The target is a translation elongation factor EFG/EF2 domain-containing protein.

Target sequence: MTAVTATGEAFPPRPVRGVRARYVLQGGCGPFADAVVDFEPWEEGVHLEVAAGATVYGGAASQEGLARYHAALAEGVRAELAEQLPDAMVALALVVRRTGVHDVDTSEYAYRRAGQVAVREVLALLGAGGAGR

Starting minibinder: SVIDFLKDVNRDLARNSPDPAIADMAGRVLKLIENAGGDEEWAISLFRRGFKDVPEAQERLDRYLAQ

The two are predicted to dock like this:
Amino acid sequence: MTAVTATGEAFPPRPVRGVRARYVLQGGCGPFADAVVDFEPWEEGVHLEVAAGATVYGGAASQEGLARYHAALAEGVRAELAEQLPDAMVALALVVRRTGVHDVDTSEYAYRRAGQVAVREVLALLGAGGAGR
Amino acid sequence: SVIDFLKDVNRDLARNSPDPAIADMAGRVLKLIENAGGDEEWAISLFRRGFKDVPEAQERLDRYLAQ
């Protein structure tokens, strides 16, 4: 239980928009995932949504492939929240604004890792009001 | 204000919609909007998300915003 959710508040306590979900390893053999998402308060759970006007960059992906990447992103978010905030009521819409695709290096694994990164970014932003590190 | 408009629409849908799923969603969205503390962008997004598959509701908001 953390201070951000300790008093029965749902996570997130307020919208956190424009969060970079990026997992990129250097070198020709590394995974690539790069997205921009919003974490908005909603009902219990992690509710994946693709924003109207969401964009895809870098390479081509089918709608089915994008859906798999986005599902993996959401699973990474769920996993990291369960680890970091095991006692919180997670109640959010995860809204995808941009999705980066590399024809070879992007995978569901990369997007799952990007989801974990996104949660760490949100927690840092919510704690930034004096919680130095 | 758009906040007052959204609250009024959700009260109307909760009371008068013949579709119980819409009426139930309206009650839940109203509570979420009340918790948004007057933030218009947040309230609009709550409404659009709750009624994404309800064209009548989206059209009511679109008409209001076009004023």
């Amino acid at each position: 239980m953390t201070a951000v959710t300790a008093t029965g508040e749902a996570f997130p306590p307020r919208p956190v928009r424009g969060v970079r979900a990026r997992y990129v390893l250097q070198g020709g053999c590394g995974p690539f995932a790069d997205a921009v998402v919003d974490f908005e308060p909603w009902e219990e759970g992690v509710h994946l949504e693709v924003a109207a006007g969401a964009t895809v960059y870098g390479g081509a992906a089918s709608q089915e492939g994008l859906a798999r990447y986005h599902a993996a992103l959401a699973e990474g978010v769920r996993a990291e929240l369960a680890e970091q905030l095991p006692d919180a009521m997670v109640a959010l819409a995860l809204v995808v604004r941009r999705t980066g695709v590399h024809d070879v290096d992007t995978s569901e694994y990369a997007y799952r890792r990007a989801g974990q990164v996104a949660v760490r970014e949100v927690l840092a932003l919510l704690g930034a009001g004096g919680a130095g590190r | 204000s758009v906040i007052d408009f959204l609250k009024d629409v959700n009260r109307d849908l909760a009371r008068n919609s013949p579709d119980p799923a819409i009426a139930d969603m309206a009650g839940r969205v109203l509570k979420l909007i009340e918790n948004a503390g007057g933030d218009e962008e947040w309230a609009i997004s709550l409404f659009r998300r709750g009624f994404k598959d309800v064209p009548e509701a989206q059209e009511r908001l679109d008409r209001y915003l076009a004023q």

All structures and binding changes described here are computational predictions, not experimental observations.

Round 1 makes the binder mutation S45R, in helix 3, and is predicted to impair binding severely. Serine hydrogen-bonds to target E40, whereas the arginine variant cannot be placed reliably on the target. The starting design remains the running best.

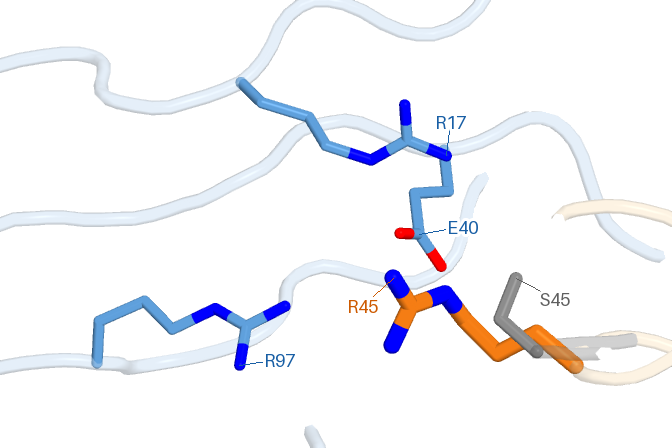
S45R near target R17, E40 and R97, with the old side chain gray, the new one orange and target residues blue. Each close-up shows one of several predicted models, with close polar atoms joined by dashes; some don't hold up in repeat predictions, and the text doesn't count them.

Round 2, E41D/W42L in helix 3, gives a predicted gain and becomes the running best. D41 gives up the salt bridge to target R17, and L42 touches only target P41, where tryptophan also reached R14 and P15. Among other shifts, binder M25, L32 and L46 gain contacts with target W42, E43 and P41, respectively. The smaller pair may let the helices settle differently, but neither mutation can be credited alone.

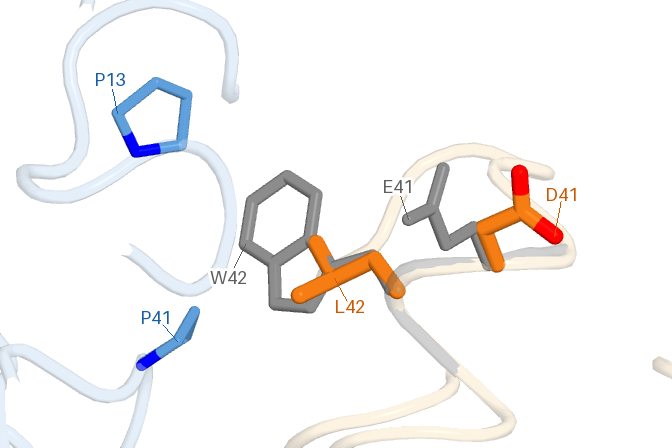
E41D/W42L near target P13 and P41, with the old binder overlaid on the new pose.

In round 3, D39Y leaves predicted binding essentially unchanged and is not kept. Neither side chain at this binder loop position makes lasting contact with the target.

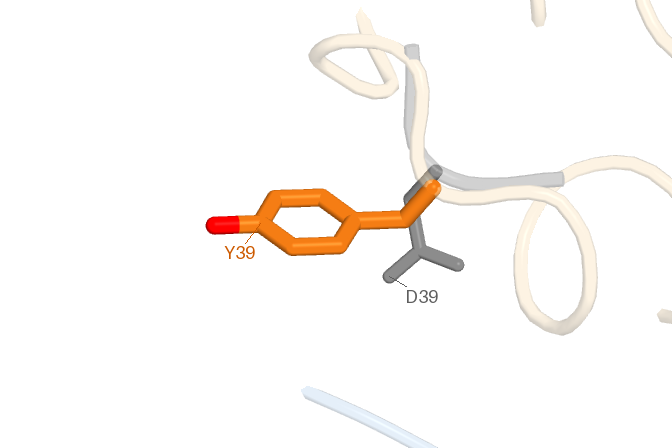
D39Y, with no target residue close enough to draw.

Round 4 tries S45L/L46E, which is expected to hurt greatly. Binder S45 only grazes the target, while L46 rests against target P41 and W42. The variant has no dependable placement, possibly because glutamate brings a charge onto that nonpolar patch.

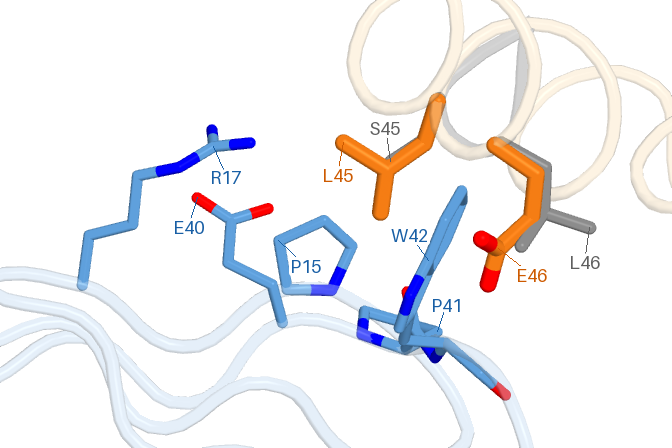
S45L/L46E overlaid on the earlier pose, near target E40, P41 and W42.

Round 5 repeats S45R, which is now predicted to improve binding and is carried forward. Arginine turns serine's marginal contacts into salt bridges with target E40 and E49, despite the nearby positive charge of target R97. Binder R49 also regains a bridge to target E40 lost in round 2. The contrast with round 1 suggests that E41D/W42L lets the interface accommodate arginine.

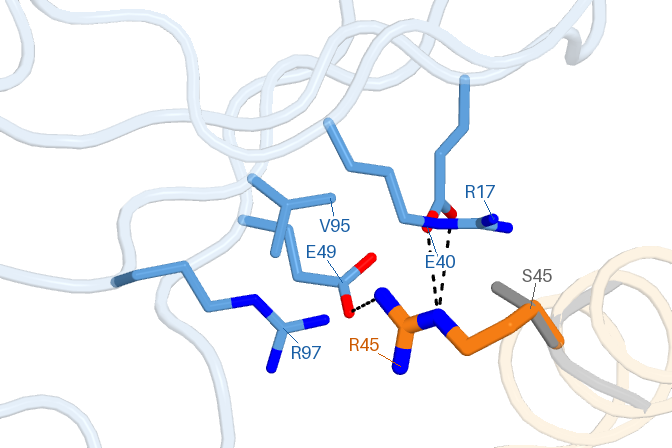
S45R near target E40, E49 and R97, with the old binder overlaid on the new pose.

Round 6, L42P/R49K, brings a large predicted loss. In the running best, L42 lies against target P15 and P41, while R49, also in helix 3, bridges target E40 and E49 and contacts target W42 and A93. No reliable complex emerges for the variant. Proline may distort the helix, and lysine may not reproduce arginine's network.

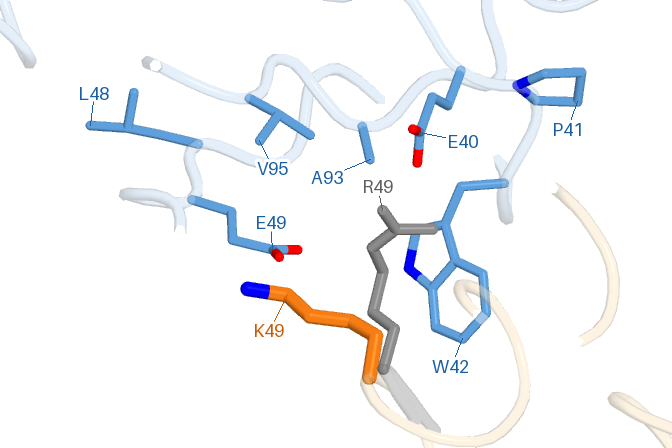
R49K overlaid on the earlier pose, near target E40, W42, E49 and A93.

With L32F/D39N in round 7, predicted binding is much weaker. Binder L32, in helix 2, leans on target W42, while D39 only brushes target P15. The variant's placement is uncertain. Since position 39 tolerated tyrosine earlier, the bulkier F32 is the likelier cause.

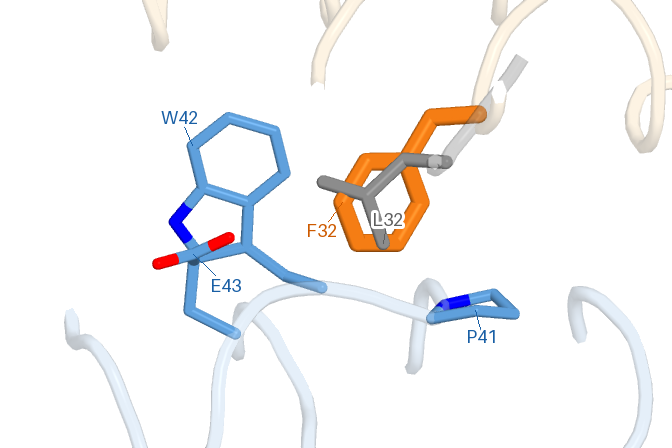
L32F near target P41, W42 and E43.

Round 8 introduces L42V and is predicted to impair binding sharply, leaving no trustworthy bound arrangement. Valine is shorter and less suited to helices, so it may fail to reach target P15 and P41 as leucine does.

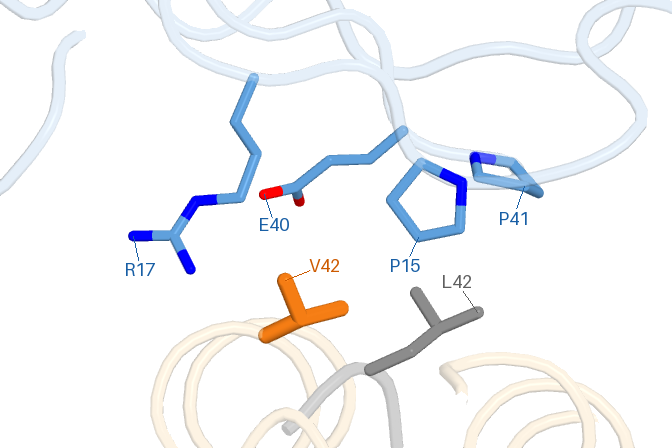
L42V near target P15, R17, E40 and P41.

The round 9 variant, R49Y, is predicted to bind far worse and cannot be positioned with confidence. Tyrosine offers a ring for packing but no positive charge, so losing the salt bridges to target E40 and E49 is a plausible reason.

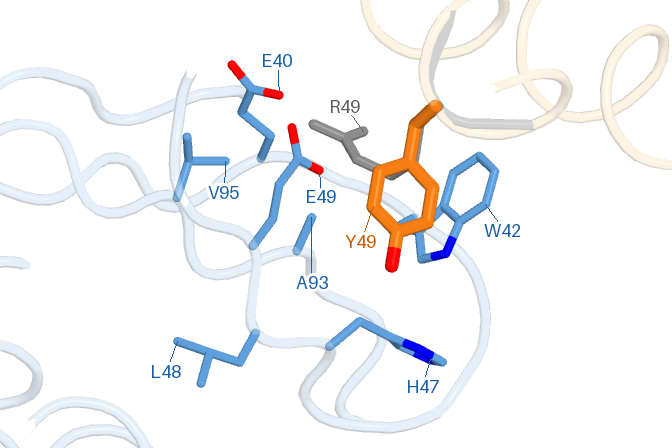
R49Y overlaid on the earlier pose, near target E40, W42, E49 and A93.

Round 10, D41E/L42Y, is expected to hurt. E41 forms salt bridges with target R17 and R97, where aspartate hardly reached R17. Y42 keeps leucine's proline contacts, adds target E40 and hydrogen-bonds to the backbone of target P41. However, E41 sits near the binder's own negative D38, and binder R45 loses its bridge to target E49 and approaches the positive target R17. These costs may outweigh the new contacts.

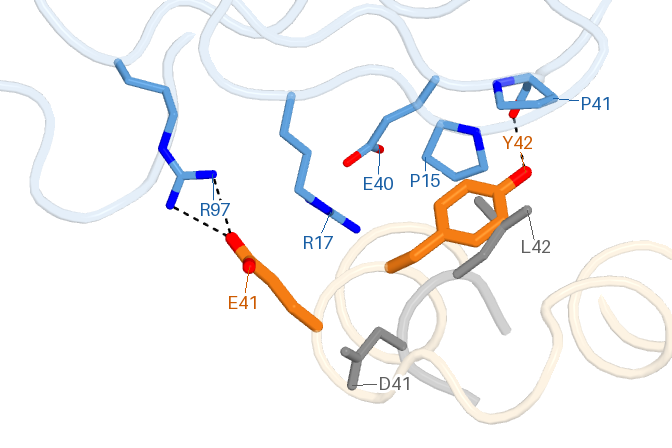
D41E/L42Y near target P15, R17, E40, P41 and R97.

In round 11, L32E produces a large predicted loss, with no well-defined complex. A charged carboxylate is probably a poor substitute for leucine against the ring of target W42, and nearby target E43 may repel it.

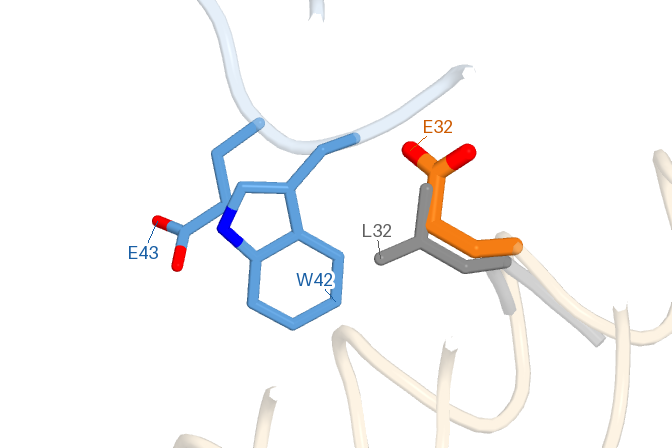
L32E near target W42 and E43.

Round 12, L46M, is expected to help and joins the running best. Methionine keeps leucine's contact with target W42 and also reaches target P41. Its longer, flexible side chain may fit this nonpolar surface more closely.

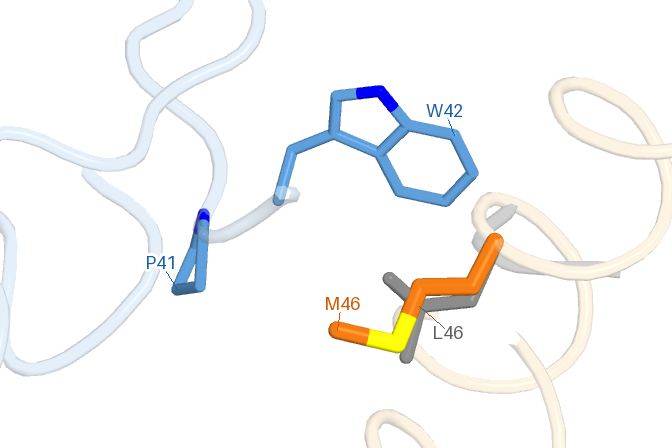
L46M near target P41 and W42.

Round 13 tests R45M, and predicted binding is far weaker. Methionine lies against target P15, E40 and P41 but cannot form arginine's salt bridges, suggesting that packing does not replace charge here. Binder L42 also loses target P15, M46 loses target P41, and D41 loses the bridge to target R17 that it makes in the running best.

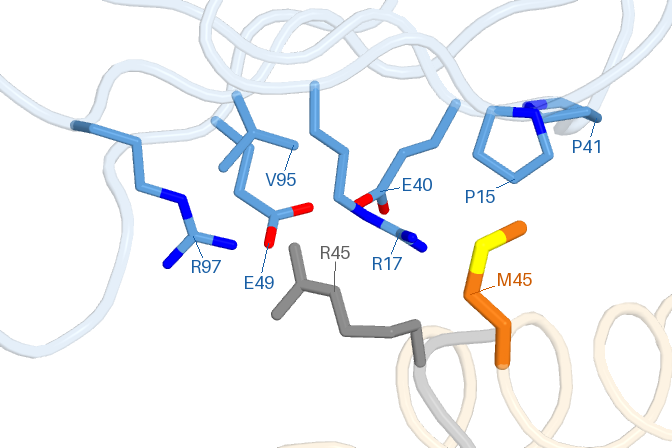
R45M near target P15, E40, P41 and E49.

R45Q, in round 14, is predicted to impair binding. Neutral glutamine only skims target E40, where arginine pairs with both E40 and E49, so polarity alone appears insufficient.

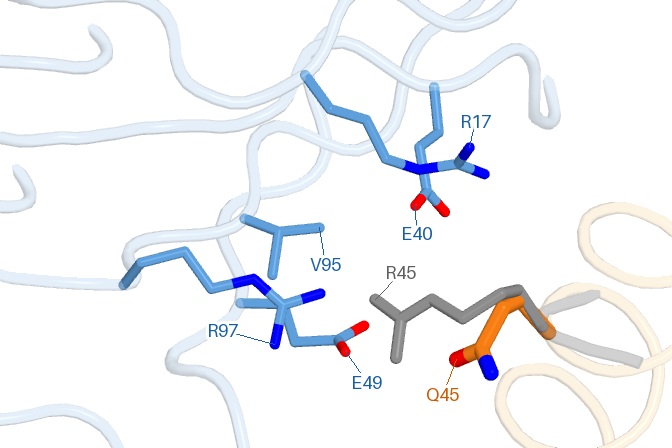
R45Q near target R17, E40, E49 and R97.

Round 15 makes R49Q, a large predicted loss that leaves the binder's placement unresolved. Like tyrosine, glutamine cannot form salt bridges with target E40 and E49, and it probably covers less of target W42 and A93 than arginine does.

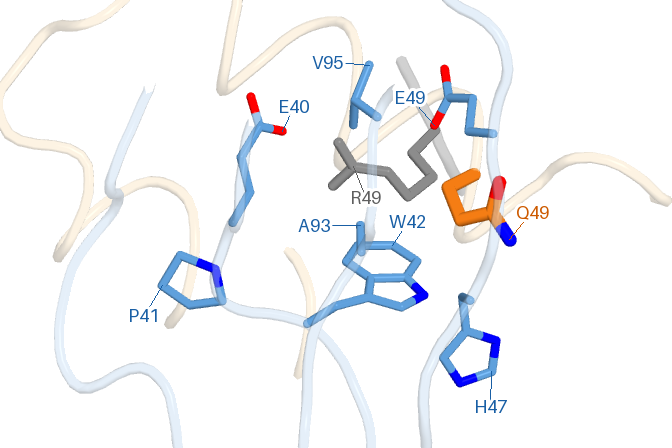
R49Q near target E40, W42, E49 and A93.

With R45K in round 16, the design is predicted to bind worse. Lysine keeps the salt bridge to target E40 but not E49, and lies near the positive target R17 as well as R97. Arginine's broader charged group seems better able to span both glutamates.

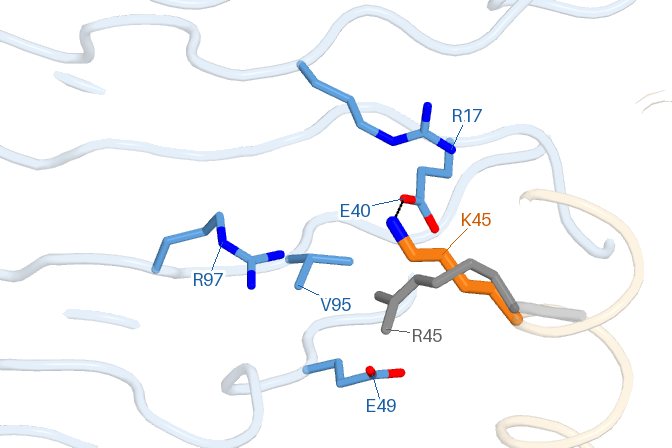
R45K near target R17, E40, E49 and R97.

Round 17, R45D/M46F, is expected to hurt badly. Aspartate pairs with target R17 but replaces both of arginine's bridges with a negative charge beside target E40. F46 retains methionine's contacts with target P41 and W42, so the charge reversal is the likelier cause, although it is not tested alone.

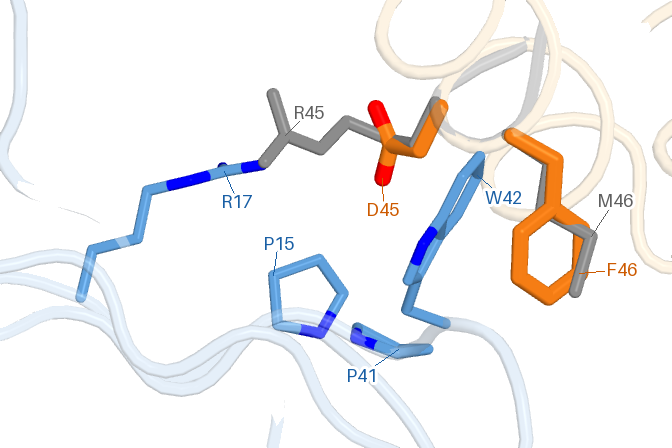
R45D/M46F near target R17, P41 and W42, with the old binder overlaid on the new pose.

Round 18, R28A/L42Q, makes predicted binding much weaker. Alanine removes the salt bridge between helix 2 and target E43. Q42 contacts target P15 and E40 and hydrogen-bonds to target R17, but leaves P41. Binder M46 also loses target P41, and R45 its bridge to target E49. Either mutation could be responsible.

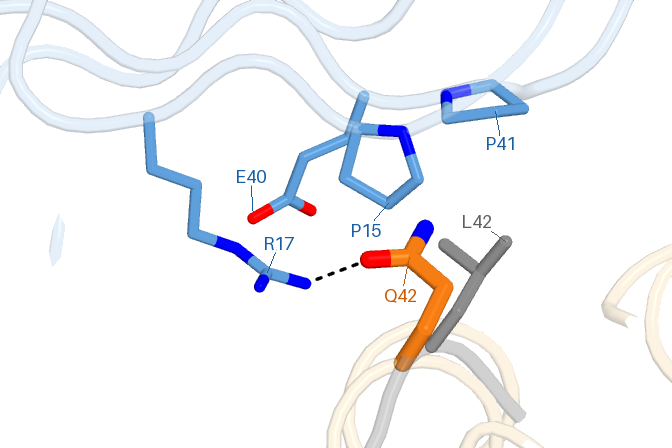
L42Q near target P15, R17, E40 and P41.

The best design overall comes from round 12, carries E41D/W42L/S45R/L46M, and is predicted to bind far better than the start, with a confidently modelled interface.

Final minibinder: SVIDFLKDVNRDLARNSPDPAIADMAGRVLKLIENAGGDEDLAIRMFRRGFKDVPEAQERLDRYLAQ

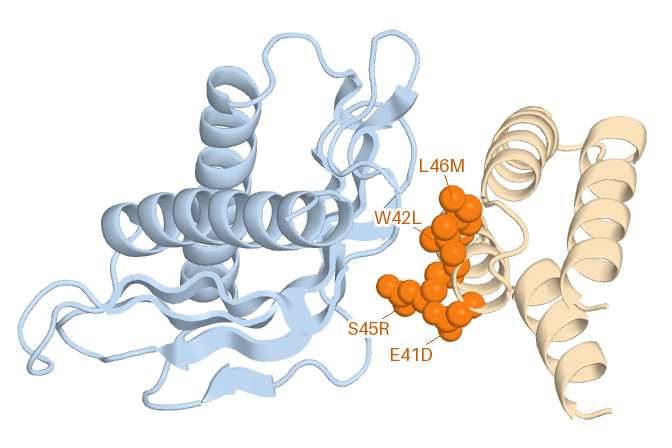
The final complex, with the target pale blue, the binder pale orange and side chains that differ from the start as orange spheres.

The predictions favor a binder that presents arginines at positions 45 and 49 to target E40 and E49, with nonpolar side chains alongside: L42 against target P15 and P41, M46 against target P41 and W42, and L32 against target W42. Binder R28 and D41 add salt bridges to target E43 and R17, respectively, though their separate contributions are untested. Context matters, since R45 is favored with D41 and L42 in place but not with the original, larger pair.

They disfavor replacing either central arginine, even with lysine at 45, as well as valine at 42 and an acidic residue at 32. Paired mutations also caution against acidic residues at 45 and 46, phenylalanine at 32, and proline, tyrosine or glutamine at 42. Extra contacts do not appear worth having when they come at the cost of the bridge between binder R45 and target E49.